The nanobody covered a largely looped surface near the C-terminus of its target, a WSC domain-containing protein from Nectriaceae, and reached across to a neighboring helix. No experimental measurements went into this work, so every structure and every effect on binding is a computed prediction.

Target sequence: MKISFVPLAFVAALAGFGEARNCTPKLDHCGHFLLDIGKYYSTISDELTRATKATCFKKSQINDALFSCGPNGTIKFKKYCKNGCQVGAMGKHDYCWT

Starting nanobody: QVQLVESGGGLVQAGGSLRLSCAASGRTLNSYVVGWFRQAPGKERESVAAINALGGNTHYADSVKGRFTISRDNSKNTVYLQMNSLKPEDTAVYYCAATTASSRRFGDGYAYWGQGTQVTVSS

Co-folded model of the target and the binder:
Amino acid sequence: MKISFVPLAFVAALAGFGEARNCTPKLDHCGHFLLDIGKYYSTISDELTRATKATCFKKSQINDALFSCGPNGTIKFKKYCKNGCQVGAMGKHDYCWT
Amino acid sequence: QVQLVESGGGLVQAGGSLRLSCAASGRTLNSYVVGWFRQAPGKERESVAAINALGGNTHYADSVKGRFTISRDNSKNTVYLQMNSLKPEDTAVYYCAATTASSRRFGDGYAYWGQGTQVTVSS
Repeated sequence: MKISFVPLAFVAALAGFGEARNCTPKLDHCGHFLLDIGKYYSTISDELTRATKATCFKKSQINDALFSCGPNGTIKFKKYCKNGCQVGAMGKHDYCWT
Repeated sequence: QVQLVESGGGLVQAGGSLRLSCAASGRTLNSYVVGWFRQAPGKERESVAAINALGGNTHYADSVKGRFTISRDNSKNTVYLQMNSLKPEDTAVYYCAATTASSRRFGDGYAYWGQGTQVTVSS
């Protein structure tokens, strides 16, 4: 068994991707969960602007918004959670507190 | 860090009631979100109810809404699931689980799980 050199381009690409990921298709996610798993700030801001027509958002509006996840990390705004948004169990929907 | 033990399961006739308890040791539950889950034979584990840290806000699965009530008693470091109007389809092993506010990180989910308590509802 030989250890092969990995091309510099492969090493650079692999080094950059350990923690960030797309949302899980067909699941609902809290904004704060999306921010934790990947680079979702601009995606959330753009989708909230499309859905609500507002151009600025408080941290709480971003964190406690609920989104549906689509293919390739796309999201669609569902609602703001007035009582906060809770991350569900692994593989299950996130949800708004009632 | 926190250990959870469920109790209060048993055999009950349809239409009856049970109260499950989730007692914690090691740390207080007042900074944790606590959820109840259940798993029937041959089925995936499903969420039943959840209660937020400190606040008394709740969430319920549609199949139990109006029949089950989650609550907490901080003086006893315990979370309860009051189950009323029980049906045979409520038969399952019931688990409590806890997660912290810091569980917003990658790989989050419920980090602490009890061993489960059997609930059997006969017709």

Residues are numbered sequentially along each chain, not by an antibody scheme. At the start, the nanobody's Val33, Ala50, Asn52, Asn57 and His59 surrounded target Trp97, while CDR3 touched target His32, Ile37 and Ala89. Each new design was made from the best so far, the incumbent, and compared with it.

Changing alanine 50 to leucine and isoleucine 51 to valine came out behind in the prediction. Ala50 had rested against target Trp97, which Ile51 only grazed. The variant could not be placed reliably, perhaps because leucine crowded the indole ring.

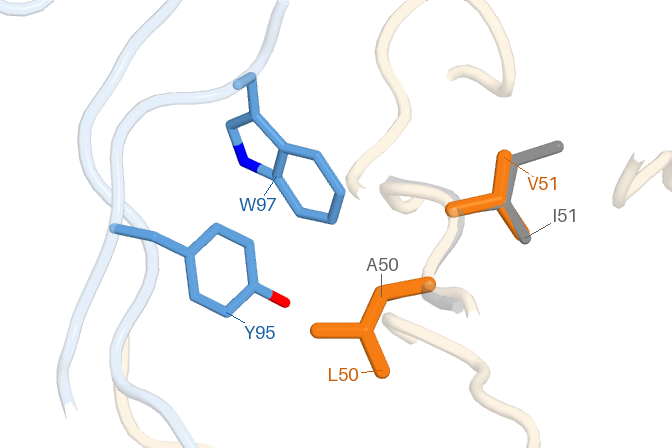
Alanine 50 to leucine and isoleucine 51 to valine, overlaid on the earlier pose near target Tyr95 and Trp97, with old side chains gray, new ones orange and target residues blue. The close-ups each come from a single predicted structure, whose polar contacts are dashed; the discussion ignores those that don't recur across predictions.

Asparagine 52 to arginine was predicted to be harmless but no help. The longer CDR2 side chain stayed against target Trp97 and added a hydrogen bond to the backbone of target Asn83, without evident benefit. The starting design remained the incumbent.

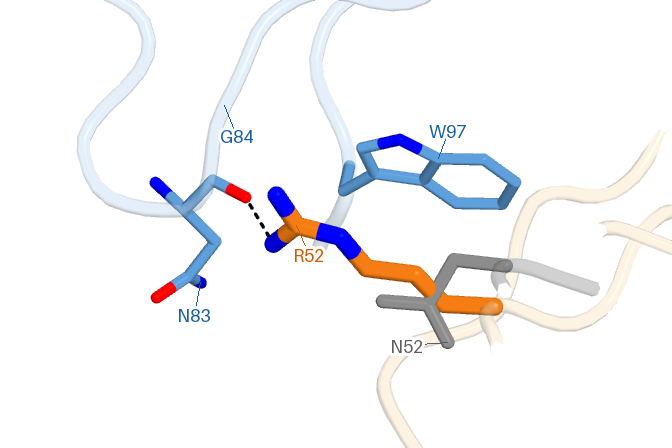
Asparagine 52 to arginine, with target Asn83, Gly84 and Trp97.

Threonine 58 to histidine with phenylalanine 106 to arginine gave a predicted gain and became the incumbent. His58 kept threonine's backbone bonds to target Thr98 and added packing and further hydrogen bonding there. In CDR3, position 106 traded target Ile37 for Val87. The pose shifted, bringing the nanobody's Asn57 against target Asn83. Either substitution could have been responsible.

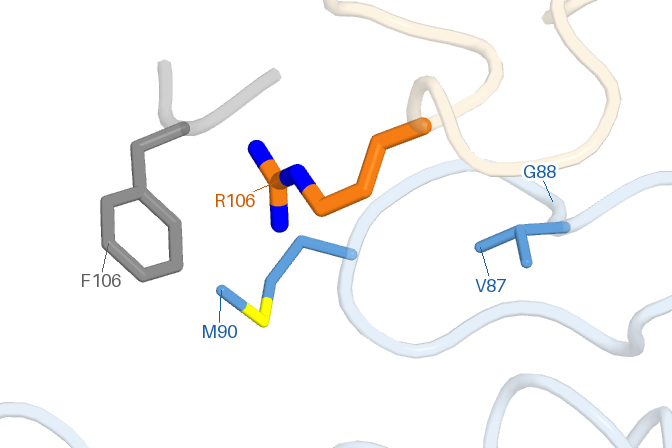
Phenylalanine 106 to arginine, with the old binder overlaid on the new pose near target Val87, Gly88 and Met90.

A design with arginine 105 to leucine and glycine 107 to tryptophan was far less likely to bind, by the model. Both original residues had brushed target Val87, and Gly107 also lay near target Gly88 and Ala89. No dependable pose emerged. Tryptophan may have been too bulky for so close an approach.

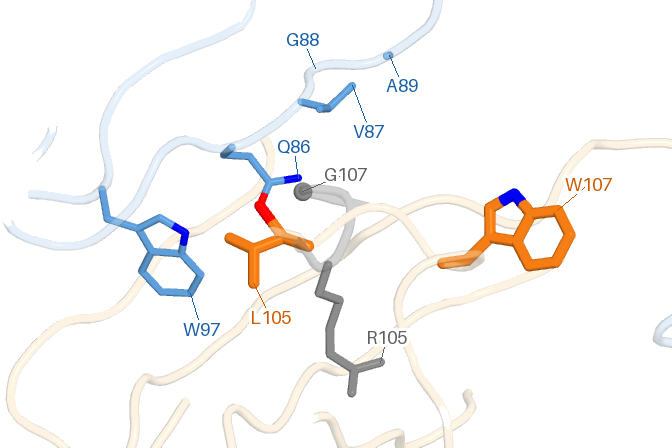
Arginine 105 to leucine and glycine 107 to tryptophan, with target Gln86, Val87, Gly88, Ala89 and Trp97.

Histidine 58 to serine, serine 103 to glutamine and glycine 107 to alanine together brought a large predicted loss. Ser103 had made no lasting contact, but serine at 58 removed the ring lying on target Thr98, and alanine added a methyl group near target Gly88. With the binding mode uncertain, the cause could not be singled out.

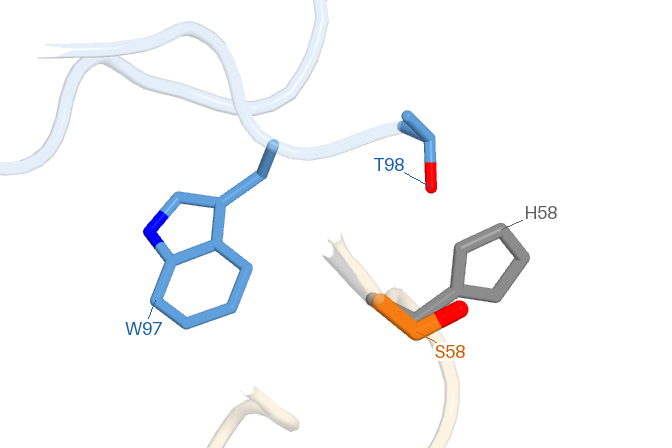
Histidine 58 to serine, with target Trp97 and Thr98.

Asparagine 52 to proline plus asparagine 57 to aspartate was predicted to be very harmful. Asn52 had touched target Trp97, and Asn57 had hydrogen-bonded to the backbone of target Thr98. The model found no convincing arrangement. Proline might have distorted CDR2, while aspartate cannot donate a side-chain hydrogen bond and might be repelled by the target's terminal carboxylate.

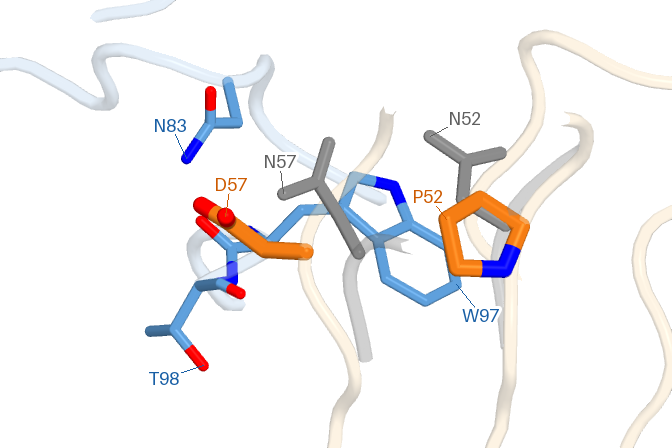
Asparagine 57 to aspartate and asparagine 52 to proline, overlaid on the earlier pose near target Asn83, Trp97 and Thr98.

Asparagine 52 to lysine came out ahead in the prediction and was carried forward. Lysine laid its chain against target Trp97 and hydrogen-bonded to the backbone of target Asn83. Arginine had done likewise in an earlier background without a gain, so that bond alone was an unlikely explanation. The pose also moved: the nanobody's Arg104 left target His32 for Gln86, its Arg105 took over His32, and its His58 lost some bonding to target Thr98.

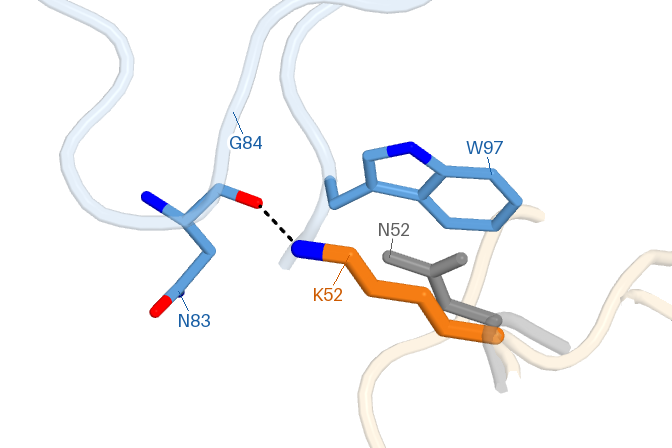
Asparagine 52 to lysine, with target Asn83, Gly84 and Trp97.

Combining isoleucine 51 to valine, asparagine 57 to arginine and arginine 105 to leucine made an expected much weaker binder. Ile51 had been peripheral, but Asn57 had fitted against target Asn83 and Thr98, and Arg105 had formed a salt bridge with target Asp64. No pose could be trusted. Leucine could not have kept that bridge, and arginine may have been too long for position 57.

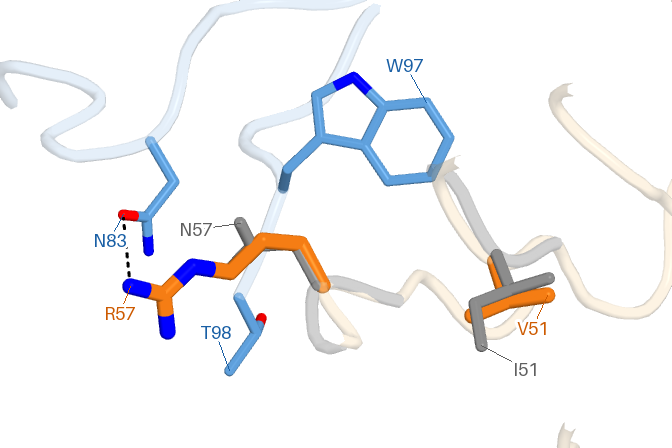
Asparagine 57 to arginine and isoleucine 51 to valine, with target Asn83, Trp97 and Thr98.

Isoleucine 51 to arginine with histidine 59 to phenylalanine was a predicted loss. Position 51 still only skimmed target Trp97, and phenylalanine lay on target Tyr95 and Trp97 as histidine had. CDR3 exchanged contacts in a shifted pose, and the nanobody's Asn57 stopped packing against target Thr98, but the contacts offered no clear explanation.

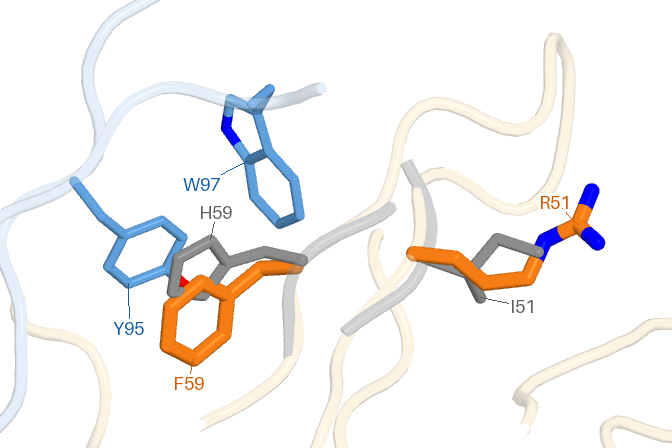
Histidine 59 to phenylalanine and isoleucine 51 to arginine, with the old binder overlaid on the new pose near target Tyr95 and Trp97.

Asparagine 57 to leucine and arginine 104 to glycine fell far behind in the prediction. Leucine packed against target Asn83 and Trp97 but could not hydrogen-bond to the Thr98 backbone. Glycine gave up arginine's hold on target Gln86 and Val87. As the pose moved, the nanobody's His59 also left target Trp97, and new contacts elsewhere evidently did not compensate.

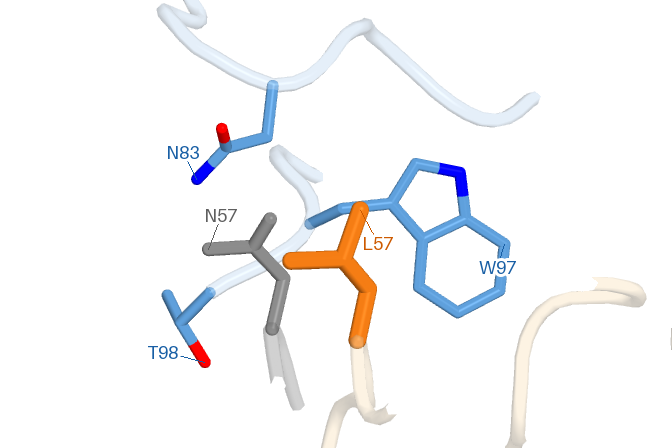
Asparagine 57 to leucine, with target Asn83, Trp97 and Thr98.

With histidine 59 to tryptophan and arginine 104 to tyrosine, the nanobody was much less likely to bind, by the model. His59 had sat against target Tyr95 and Trp97, and Arg104 had bonded to target Gln86 and Val87. The variant had no reliable placement, suggesting that one or both of the new rings fitted poorly.

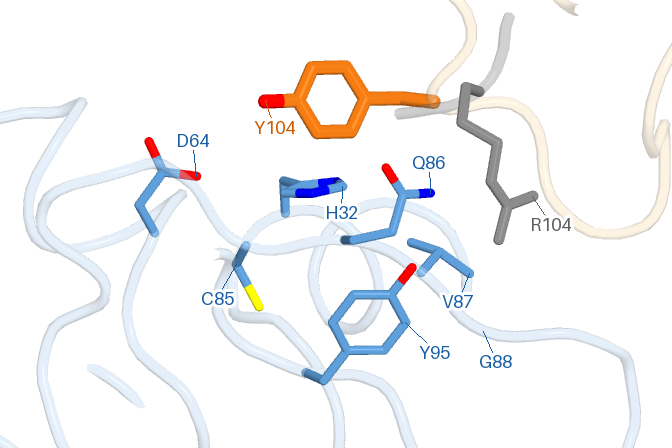
Arginine 104 to tyrosine, overlaid on the earlier pose near target His32, Asp64, Gln86, Val87 and Tyr95.

Glycine 55 to lysine with histidine 58 to tyrosine was predicted to be helpful, giving a new incumbent. Position 55 made no steady contact before or after. Tyr58 kept the backbone pairing with target Thr98 and restored packing there, plausibly through its larger ring. In the shifted pose, the nanobody's Ser102 and Ser103 bonded to target Gln86 and Val87, respectively, while its Lys52 lost the bond to target Asn83. Neither substitution was tested alone.

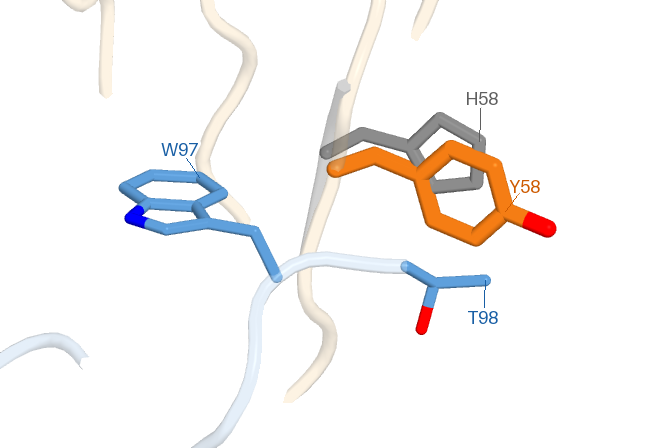
Histidine 58 to tyrosine, with target Trp97 and Thr98.

Lysine 52 to leucine yielded an expected weaker binder. Both side chains lay against target Trp97, yet CDR3 lost backbone hydrogen bonds to target Gln86 and Val87. Lysine's length or charge may have helped position the whole nanobody.

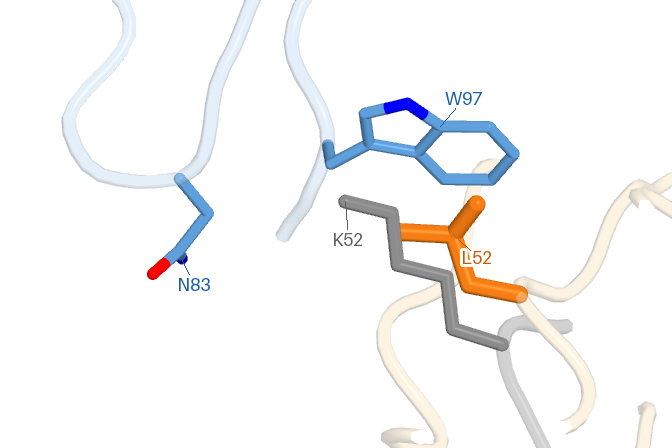
Lysine 52 to leucine, with target Asn83 and Trp97.

Reverting arginine 106 to phenylalanine was predicted to be harmful. Arginine had lain along target Ala89 and Met90, whereas phenylalanine touched target Ala9. The nanobody's Ser102 and Ser103 lost their bonds, and its Arg104 lost a salt bridge to target Asp36. Arginine therefore seemed to contribute in its own right, perhaps by keeping CDR3 beside the target loop.

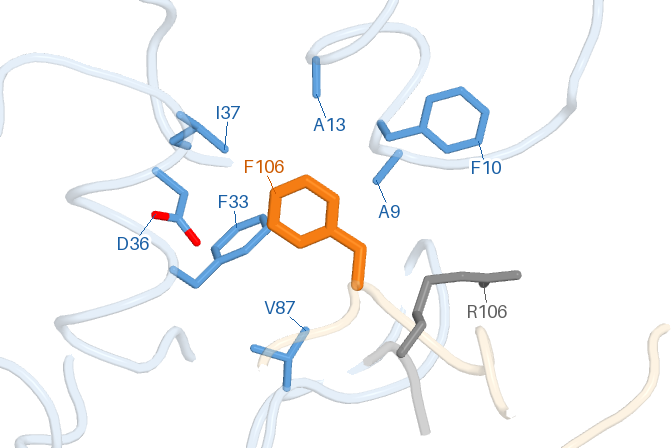
Arginine 106 to phenylalanine, with target Ala9, Phe10, Phe33, Asp36, Ile37 and Val87.

Asparagine 30 to isoleucine left the prediction essentially unchanged and was not kept. Neither residue at this CDR1 position stayed in touch with the target.

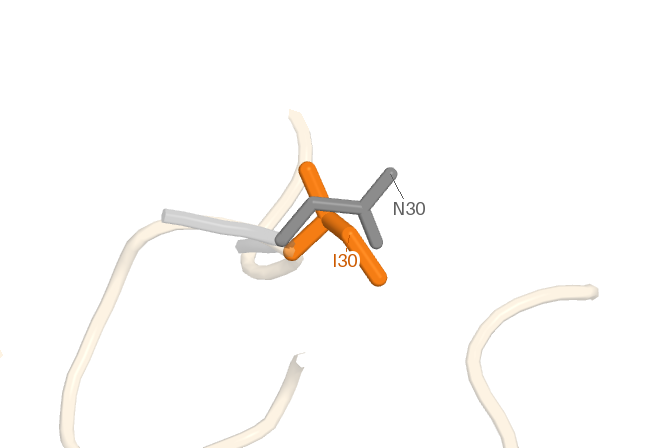
Asparagine 30 to isoleucine, with no target residue close enough to draw.

Asparagine 30 to isoleucine, now joined by leucine 54 to lysine and arginine 105 to phenylalanine, came out ahead in the prediction and replaced the incumbent. Positions 30 and 54 had no persistent contacts. Phe105 kept arginine's backbone bond to target Gln86 and added packing against it, although the nanobody's Ser102 and Ser103 bonds and Arg104 salt bridge disappeared. The flat ring on glutamine was a plausible source of the gain, but Lys54 could also have contributed.

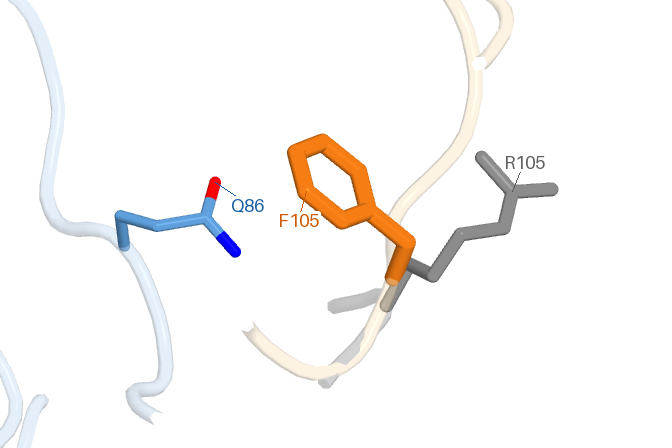
Arginine 105 to phenylalanine, with target Gln86.

That design was the best overall, with a confidently modelled interface and far stronger predicted binding than the start. It carried Ile30, Lys52, Lys54, Lys55, Tyr58, Phe105 and Arg106.

Final nanobody: QVQLVESGGGLVQAGGSLRLSCAASGRTLISYVVGWFRQAPGKERESVAAIKAKKGNYHYADSVKGRFTISRDNSKNTVYLQMNSLKPEDTAVYYCAATTASSRFRGDGYAYWGQGTQVTVSS

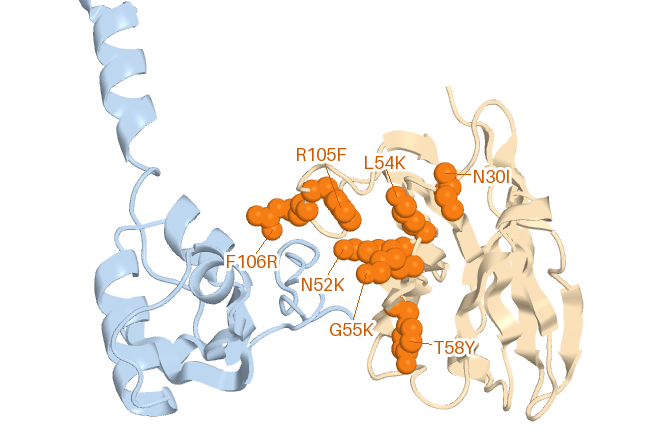
The whole final complex, with the target pale blue, the binder pale orange and side chains that differ from the start as orange spheres.

The predictions favor a binder that encloses target Trp97 with Val33, a small Ala50, a long, charged Lys52, Asn57 and His59, which also covers target Tyr95. At target Thr98, they favor asparagine at binder position 57 for hydrogen bonding and a ring at 58 above paired backbones. In CDR3, they favor Arg104 against target His32, phenylalanine at 105 against target Gln86, arginine at 106, and glycine at 107, whose backbone pairs with target Val87 and Gly88.

The clearest things to avoid are leucine at binder position 52 and phenylalanine at 106, each a predicted loss on its own. Enlarging positions 50, 59 or 107, or replacing Asn57 or Arg104, also accompanied predicted losses, but only alongside other substitutions, so those warnings are less certain.